# Mutating a nanobody against a Planctomycetia transcriptional regulator

The starting design was a 119-residue nanobody (VHH) modelled against a transcriptional regulator from Planctomycetia, whose sequence here may represent a single domain. All structures and binding effects were calculated rather than observed experimentally.

Target: MTTFGKRLRELRKERDLSQKALAEKVAINFTYLSKIETERLDFAQFPSEELICKLASVLDTDKDELLILAKKIPAKIKERVFERPEVFAALADCDDKTLDSLISQIGKPHRKKLKTV

Starting nanobody: QVQLVESGGGLVQAGGSLRLSCTASGRTSSSYNFAWFRQAPGKEREFLATVFTINGRAYYMDSVKGRFTISRDKGKNTVYLQMDSLKPEDTAVYYCTAGKGFSREIDYWGQGTQVTVSS

Folding the sequences together gives this model.
């Protein structure tokens, strides 16, 4: 799995944005953005969830993917963990083969649940 | 803003193999996860497999697990579906799709490529 800094650089370059241009769009210092992308930050300097969401918006990419790479759990997932802790505790003990089998049973369509209503 | 073009379809005998390709174009294609669907004559579109960009993980519906393999070539912005042990019931139009994040929503569809498996 890629890192937050590497992913951010990849997304920025794909959109032909300089570090300076991206920093301006999210209202941060250019040097700070450079440190984010090169992974040269102390923990206390790590970007907030708000900044990560702004970056995702400007880069037109999914915010939850960036949050996960930044080792932050998206709010929707956190809410489900609090609601169903027994499920996530069980999932935490599953090996990759079991996880792959489970996700295959769920399938792609969130829409299956919507269709049966 | 993303365009998807499938290729590699054709006629093949049962038990044979085909490799489908899907080339993604557009300035934001790296933001997307890719999947394959198919639609047989008279049937609804069926999800087959997906691959996630963030970790390279793939998952498959049971109907194709063990026979089909989805993969991605990051350098060529291309997604593949390797189809082995083909059966006549695999005859369909195959579609490449793109969607963001973990939402499982489909943002873009390709135009499709025909696969015909003869007995």
């Amino acid at each position: 799995m890629t890192t937050f800094g590497k992913r951010l650089r990849e997304l920025r370059k794909e959109r032909d944005l300089s570090q300076k241009a991206l920093a301006e769009k999210v209202a941060i210092n250019f040097t700070y953005l450079s440190k984010i992308e090169t992974e040269r930050l102390d923990f206390a300097q790590f970007p907030s969830e708000e900044l990560i969401c702004k970056l995702a918006s400007v880069l037109d990419t999914d915010k939850d993917e960036l949050l996960i790479l930044a080792k932050k759990i998206p709010a929707k997932i956190k809410e489900r963990v609090f609601e169903r802790p027994e499920v996530f505790a069980a999932l935490a003990d599953c090996d990759d083969k079991t996880l792959d089998s489970l996700i295959s049973q769920i399938g792609k369509p969130h829409r299956k649940k919507l269709k049966t209503v | 803003q993303v365009q998807l073009v499938e290729s590699g379809g054709g006629l093949v005998q049962a038990g044979g193999s085909l490799r489908l390709s899907c080339t993604a174009s557009g300035r934001t294609s790296s933001s997307y996860n890719f999947a394959w669907f198919r639609q047989a004559p008279g049937k609804e579109r069926e999800f087959l497999a997906t691959v996630f960009t963030i970790n390279g993980r793939a998952y498959y519906m049971d109907s194709v697990k063990g026979r089909f393999t989805i993969s991605r070539d990051k350098g060529k912005n291309t997604v593949y579906l390797q189809m082995d042990s083909l059966k006549p019931e695999d005859t369909a139009v195959y579609y490449c799709t793109a969607g963001k994040g973990f939402s499982r929503e489909i943002d873009y569809w390709g135009q499709g490529t025909q696969v015909t498996v003869s007995s």

Numbering runs sequentially along each chain, without an antibody scheme. The nanobody's CDR1 lay against the target's Arg7, Glu14, Arg15 and Thr61. CDR2 covered target residues Met1, Glu65, Ile68 and Leu69 and reached Asp96 and Ile103, while CDR3 met the target at Asp60, Asp64, Glu65, Ile68 and Gly107.

At each step, mutations were made in the template, the best design so far. A variant replaced the template only if it was predicted to bind better.

## T53Y and K100R

In CDR2, Thr53 grazed the target's Arg7; in CDR3, Lys100 formed a salt bridge and a hydrogen bond with the target's Asp60. The binder was altered by T53Y and K100R, and its predicted grip was thereby loosened. Tyr53 packed on the target's Arg7 and hydrogen-bonded to Glu65. Arg100 held Asp60 but approached the target's Arg15, as did the binder's Arg27, and Ser29 lost its bonds to target Glu14. Crowded positive charge may have outweighed the gains.

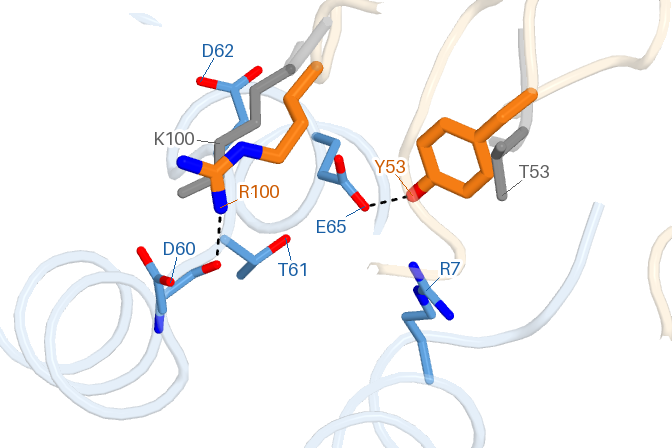
K100R and T53Y near target Arg7, Asp60 and Glu65, with old side chains gray, new ones orange and target residues blue. Dashes in these pictures mark polar contacts in a single prediction; the text goes by what most predictions agree on, which may be fewer bonds.

## S30L, I54V and N55V

Ser30 hydrogen-bonded to the target's Arg7 and Glu14, Ile54 packed on its Met1, Glu65, Ile68 and Leu69, and Asn55 rested on Met1. Together, these mutations appeared beneficial to predicted binding, and the variant became the template. Leu30 preserved the backbone bonds and lay against target Glu10 and Glu14, whose aliphatic stems can support a nonpolar side chain. Val54 packed on target Arg7, Glu65 and Leu69, while Val55 hardly reached Met1. Better packing was a plausible cause, though no single mutation could be credited.

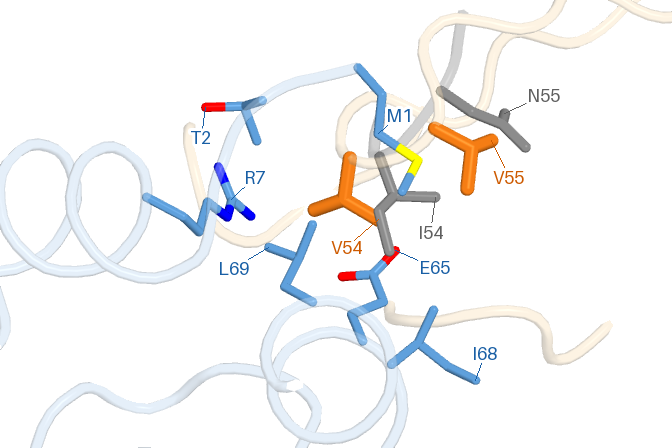
I54V and N55V near target Met1, Arg7, Glu65 and Leu69.

## R27H, L30Y and R104K

Arg27 brushed the target's Glu14, Arg15 and Asp16, Leu30 packed on its Glu10 and Glu14, and Arg104 bonded to the backbone of its Gly107. In the presence of these mutations, modelled binding appeared greatly diminished. No reliable pose emerged, although tyrosine may have been too bulky and lysine a poor substitute for arginine's longer, forked side chain.

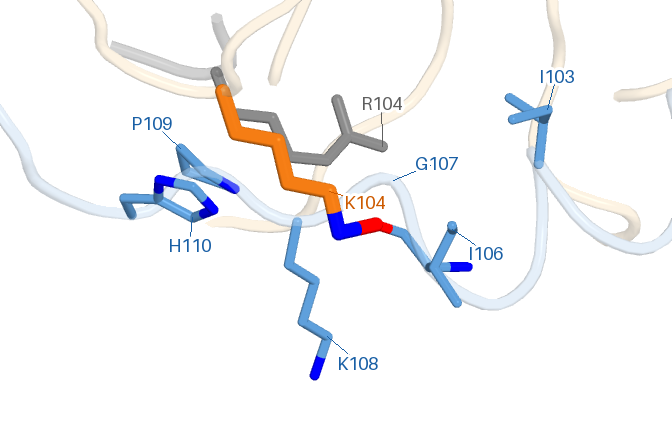
R104K near target Ile103, Gly107 and Lys108.

## L30E, S31Q and F102N

Beside Leu30, Ser31 engaged the target's Arg15, Asp60 and Thr61, while Phe102 packed on its Asp64, Glu65 and Ile68. The L30E/S31Q/F102N variant was built from the template and was predicted to be much the weaker binder. Its placement was uncertain. Glu30 would have faced the target's own glutamates, and Asn102 offered little nonpolar surface.

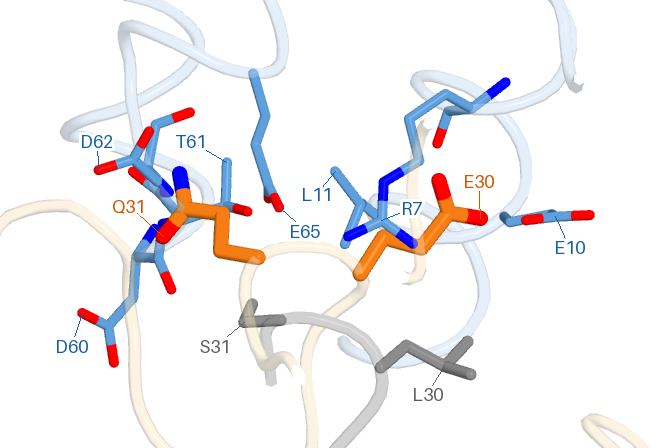
S31Q and L30E laid onto the template's pose, near target Arg7, Glu10 and Thr61.

## S29P, V55T and F102L

Ser29 bonded to the target's Glu14 through backbone and side chain, Val55 skimmed its Met1, and Phe102 covered its Ile68. In this mutant, predicted binding was sharply diminished. Pro29, lacking an amide hydrogen, merely packed on target Glu14, and Thr55 remained peripheral. Leu102 scarcely reached the target, suggesting that hydrophobicity alone could not replace the ring. The binder's Asn33 also lost its bond to target Glu65.

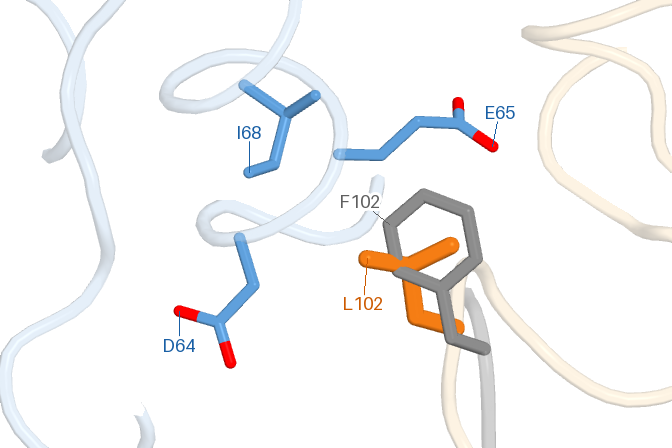
F102L near target Asp64, Glu65 and Ile68.

## T28I, S29L and L30W

Thr28 packed on the target's Arg15, while Ser29 and Leu30 bonded to its Glu14. The model estimated that enlarging all three greatly reduced binding. Ile28 made no lasting contact, Leu29 packed on target Glu14 and Arg15 without hydrogen bonding, and Trp30 only grazed Glu14. The binder's Ser31 switched to target Arg7 and Glu14, as though the bulk had pushed the loop out of register.

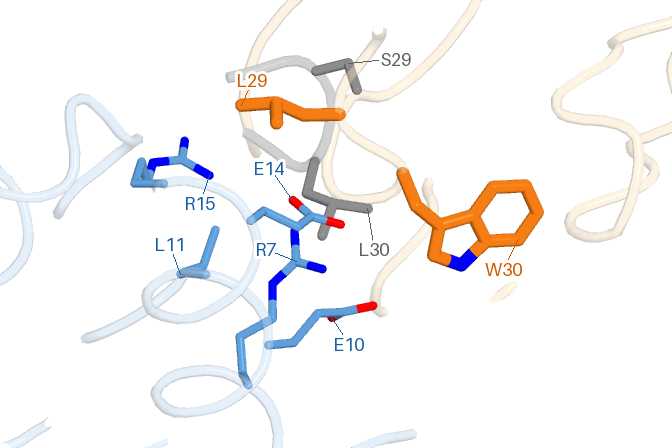
L30W and S29L near target Arg7, Glu10, Glu14 and Arg15.

## L30H and R104Q

Leu30 lay on the target's Glu10 and Glu14, and Arg104 on its Gly107. With histidine and glutamine in their places, the predicted grip was loosened considerably. The complex could not be modelled with confidence, leaving open whether the polar ring or the shorter, neutral amide was responsible.

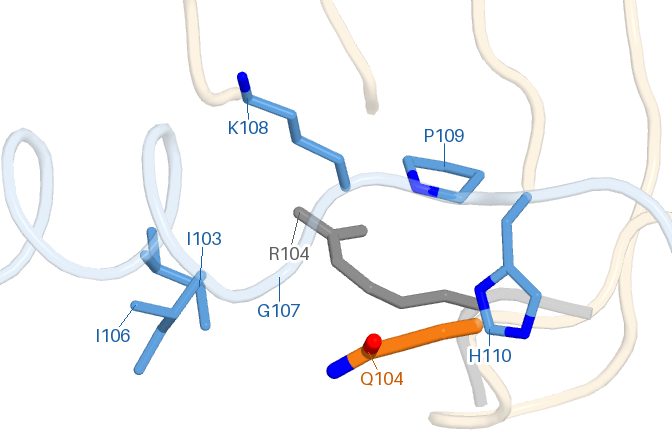
R104Q near target Ile103, Gly107 and Lys108.

## R57Y and F102H

In this template, Arg57 only brushed the target's Asp96 and Asp100, whereas Phe102 packed on its Asp64, Glu65 and Ile68. The pair of mutations appeared highly detrimental to computed binding. No dependable pose was found. Tyr57 removed a positive charge near acidic residues, and His102 offered a smaller, more polar ring; either could have mattered.

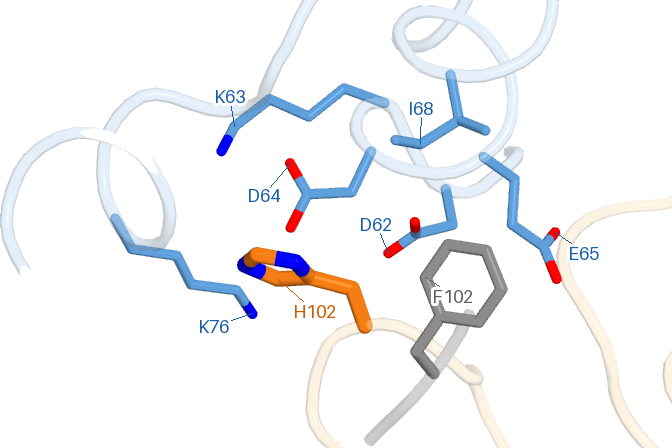
F102H laid onto the template's pose, near target Asp64, Glu65 and Ile68.

## K100N, F102S and R104K

These CDR3 residues held the target's Asp60, Ile68 and Gly107, respectively. With all three replaced, modelled binding appeared far weaker, and the binder found no convincing position. Giving up a salt bridge and an aromatic ring together probably left the loop little to hold with.

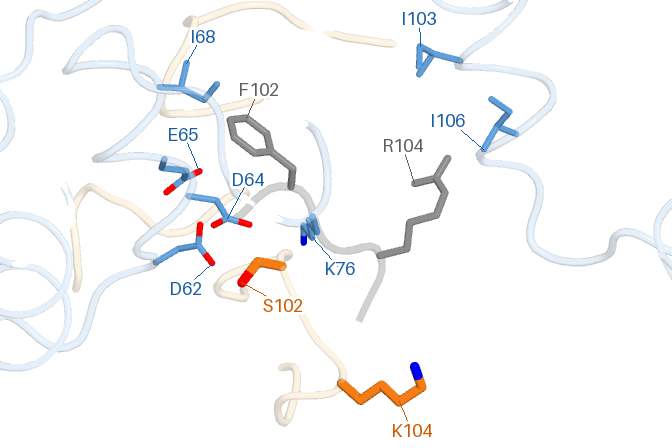
R104K and F102S laid onto the template's pose, near target Glu65, Ile68 and Ile103.

## S29Y, F102Y and R104H

Ser29 bonded to the target's Glu14, Phe102 covered its Ile68, and Arg104 met its Gly107. This variant was computed to be by far the weaker binder. Without a trustworthy pose, the effect of the added hydroxyl on Tyr102 could not be separated from those of the other new rings.

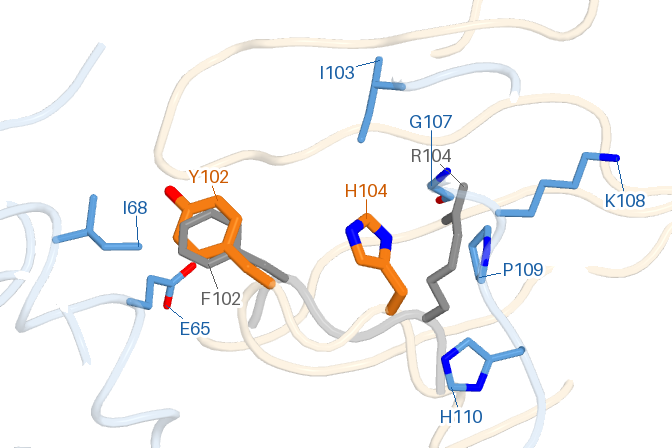
R104H and F102Y near target Glu65, Ile68 and Gly107.

## S29G, G101P and F102E

Ser29 engaged the target's Glu14, and Gly101 skimmed its Asp62 and Glu65, beside the patch under Phe102. In the mutant, predicted binding fell steeply, and the pose was unresolved. Glu102 would have brought negative charge to the target's Asp64 and Glu65, while the glycine and proline may have changed the loop shapes.

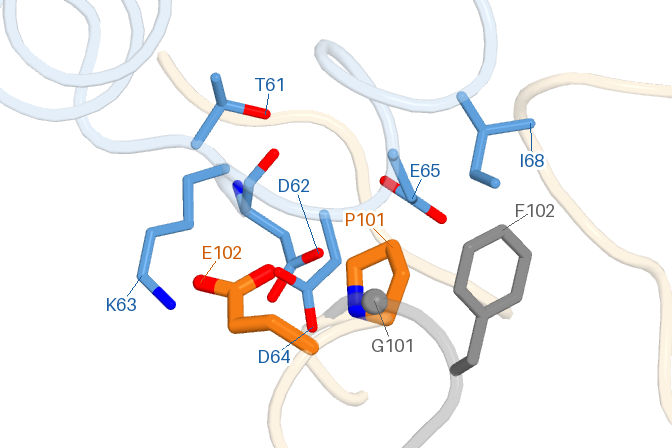
F102E and G101P laid onto the template's pose, near target Asp62, Asp64, Glu65 and Ile68.

## R27W and V54D

Arg27 lay loosely by the target's Glu14, Arg15 and Asp16, and Val54 packed on its Arg7, Glu65 and Leu69. The model estimated that these mutations severely reduced binding. It gave no reliable pose, but a carboxylate between the target's Leu69 and Glu65 would probably be both poorly solvated and repelled.

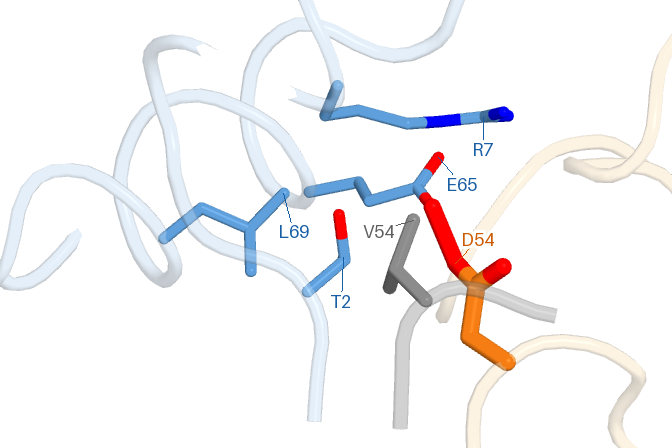
V54D near target Arg7, Glu65 and Leu69.

## S29V and Y59L

Ser29 bonded to the target's Glu14, and Tyr59 packed on its Ile103. The binder was altered at both positions, and its predicted grip was thereby tightened, making this the new template. Val29 retained the backbone bond, so the serine hydroxyl seemed dispensable. Leu59 still packed on target Ile103, a natural aliphatic partner, and the framework's Met61 gained contact with target Ser104, although Arg104 ceased packing on target Gly107. A closer fit along this helix may have helped.

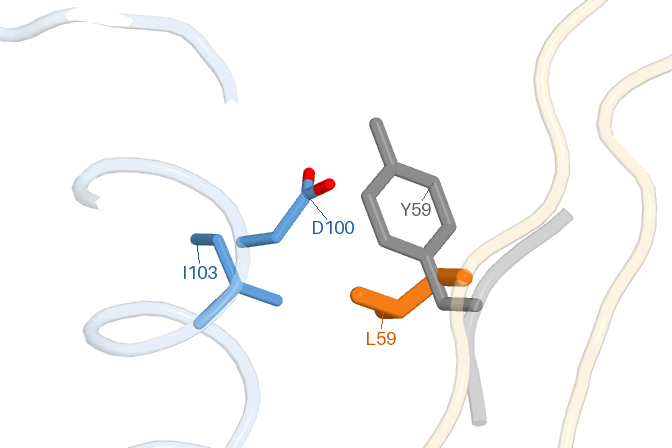
Y59L near target Asp100 and Ile103.

## V29L and G101S

Val29 held the target's Glu14 through its backbone, and Gly101 barely met its Asp62 and Glu65. These mutations appeared strongly detrimental to predicted binding. Ser101 gained hydrogen bonds to both acids, but Leu29 lost steady contact, Leu30 lost its bond to target Glu14, and Ser31 released target Asp60 and Thr61. The new bonds apparently could not compensate for a disturbed CDR1.

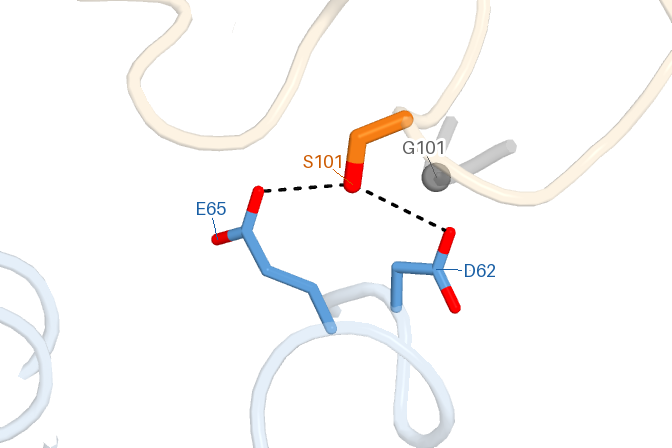
G101S near target Asp62 and Glu65.

## T53Y, S103T and I106V

Thr53 and Ser103 had no lasting target contact, and Ile106 grazed the target's His110. In the presence of these mutations, modelled binding appeared enhanced, and the variant became the template. Tyr53 packed on target Arg7 and Glu10 and hydrogen-bonded to Glu10. Thr103 and Val106 made no steady contact, but the binder's Arg104 gained a bond to the backbone of target Ile103. The tyrosine was a likely contributor, though not isolated; in the first step it had bonded to target Glu65 instead and accompanied a loss, so its surroundings seemed to matter.

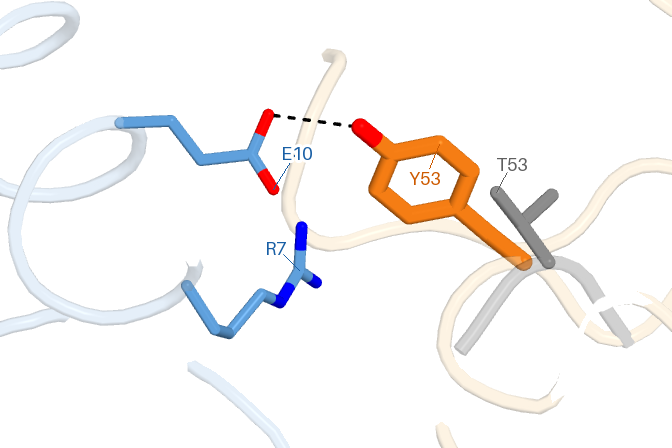
T53Y near target Arg7 and Glu10.

## R27H and S31Y

Arg27 skirted the target's Glu14 and Arg15, while Ser31 engaged its Arg15, Asp60 and Thr61. The resulting variant was predicted to be a much weaker binder. The pose shifted, leaving Tyr31 at target Arg7 and Glu10 and His27 grazing Asp16. Binder residues 28 to 30 lost contacts, suggesting that the serine's site could not accommodate a ring.

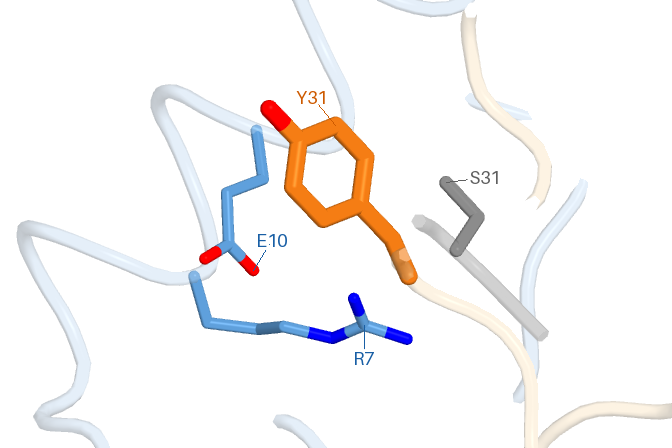
S31Y near target Arg7 and Glu10, with the template laid onto the variant's pose.

## L30S, L59Y and K100R

Leu30 packed on the target's Glu10 and Glu14, Leu59 on its Ile103, and Lys100 paired with its Asp60. In this mutant, which restored two starting residues, predicted binding was diminished. Ser30 traded packing for hydrogen bonds to target Glu14 and Arg15, Tyr59 barely reached target Ile103, and Arg100 reproduced the lysine's contacts. Lost nonpolar packing was a reasonable explanation.

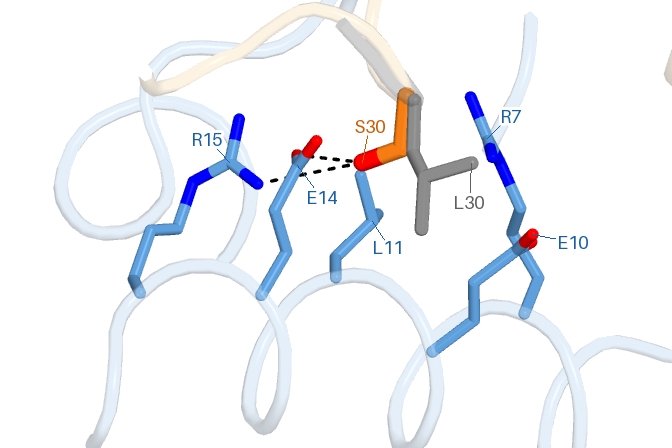
L30S near target Arg7, Glu10, Glu14 and Arg15.

## V54F and G56K

Val54 sat against the target's Arg7, Glu65 and Leu69, while Gly56 had no stable contact. The model estimated that the pair greatly weakened binding. Phe54 kept target Glu65 and Leu69 but lost Arg7, Lys56 packed on target Met1, and Arg57 gained a salt bridge to target Asp100. These contacts did not explain so large a loss, though crowding or removal of a flexible glycine might have.

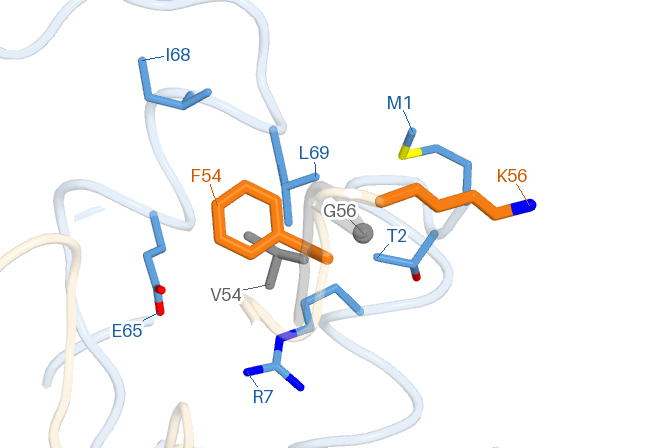
V54F and G56K near target Met1, Arg7, Glu65 and Leu69.

## S31K, Y53R and R57Y

Ser31 bonded to the target's Arg15 and Asp60, Tyr53 to its Glu10, and Arg57 formed a salt bridge with its Asp96. Once all three were altered, the predicted grip was loosened drastically. The binder shifted and shed CDR1 contacts. Lys31 merely packed on target Asp60, Tyr57 lost contact, and Arg53 paired with target Glu14 but lay close to Arg7. Despite its many acids, this surface seemed unreceptive to long cations near its own arginines.

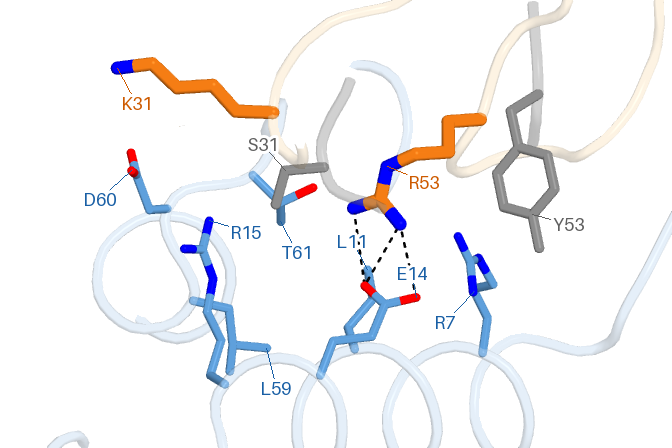
S31K and Y53R near target Arg7, Glu14, Arg15 and Asp60.

## The accumulated mutations

The best design carried S29V, S30L, T53Y, I54V, N55V, Y59L, S103T and I106V. It was predicted to bind far better than the start, with a confidently modelled interface that included salt bridges from framework Lys65 and Lys76 to target Asp100 and Glu10, respectively.

Final nanobody: QVQLVESGGGLVQAGGSLRLSCTASGRTVLSYNFAWFRQAPGKEREFLATVFYVVGRALYMDSVKGRFTISRDKGKNTVYLQMDSLKPEDTAVYYCTAGKGFTREVDYWGQGTQVTVSS

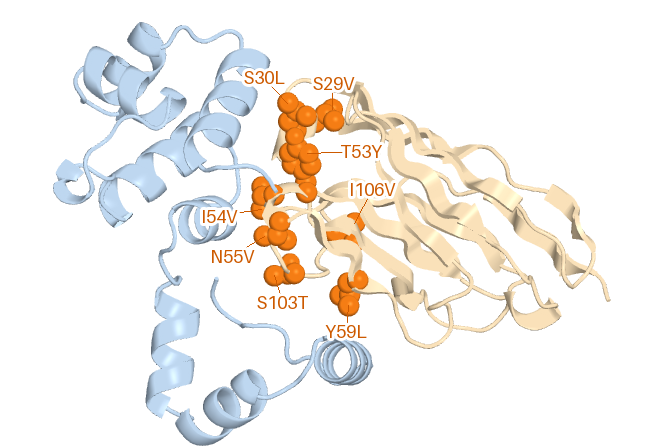
The final complex, with the target pale blue, the binder pale orange and side chains that differ from the start shown as orange spheres.

## What the predictions favored

Because mutations came in groups, preferences at single positions remained inferences. Along the target's Arg7 to Arg15 helix, the predictions favored a CDR1 that kept its backbone hydrogen bonds, with compact valine at binder position 29, leucine at 30 and small, polar serine at 31. Tyrosine at 53 suited this helix when it reached target Glu10.

Around the target's Glu65, Ile68 and Leu69, they favored a modest aliphatic residue at binder position 54 and phenylalanine at 102, every replacement of which accompanied a large predicted loss. Leucine at 59 suited target Ile103. Positive charge was favored where it had a defined partner: Lys100 with target Asp60, Arg57 with target Asp96, and Arg104 with the target backbone around Ile103 and Gly107.

The predictions argued against rings at binder positions 29 to 31, acids at 30, 54 or 102, and added positive charge beside the target's Arg7 or Arg15. New hydrogen bonds and salt bridges did not rescue variants that displaced CDR1.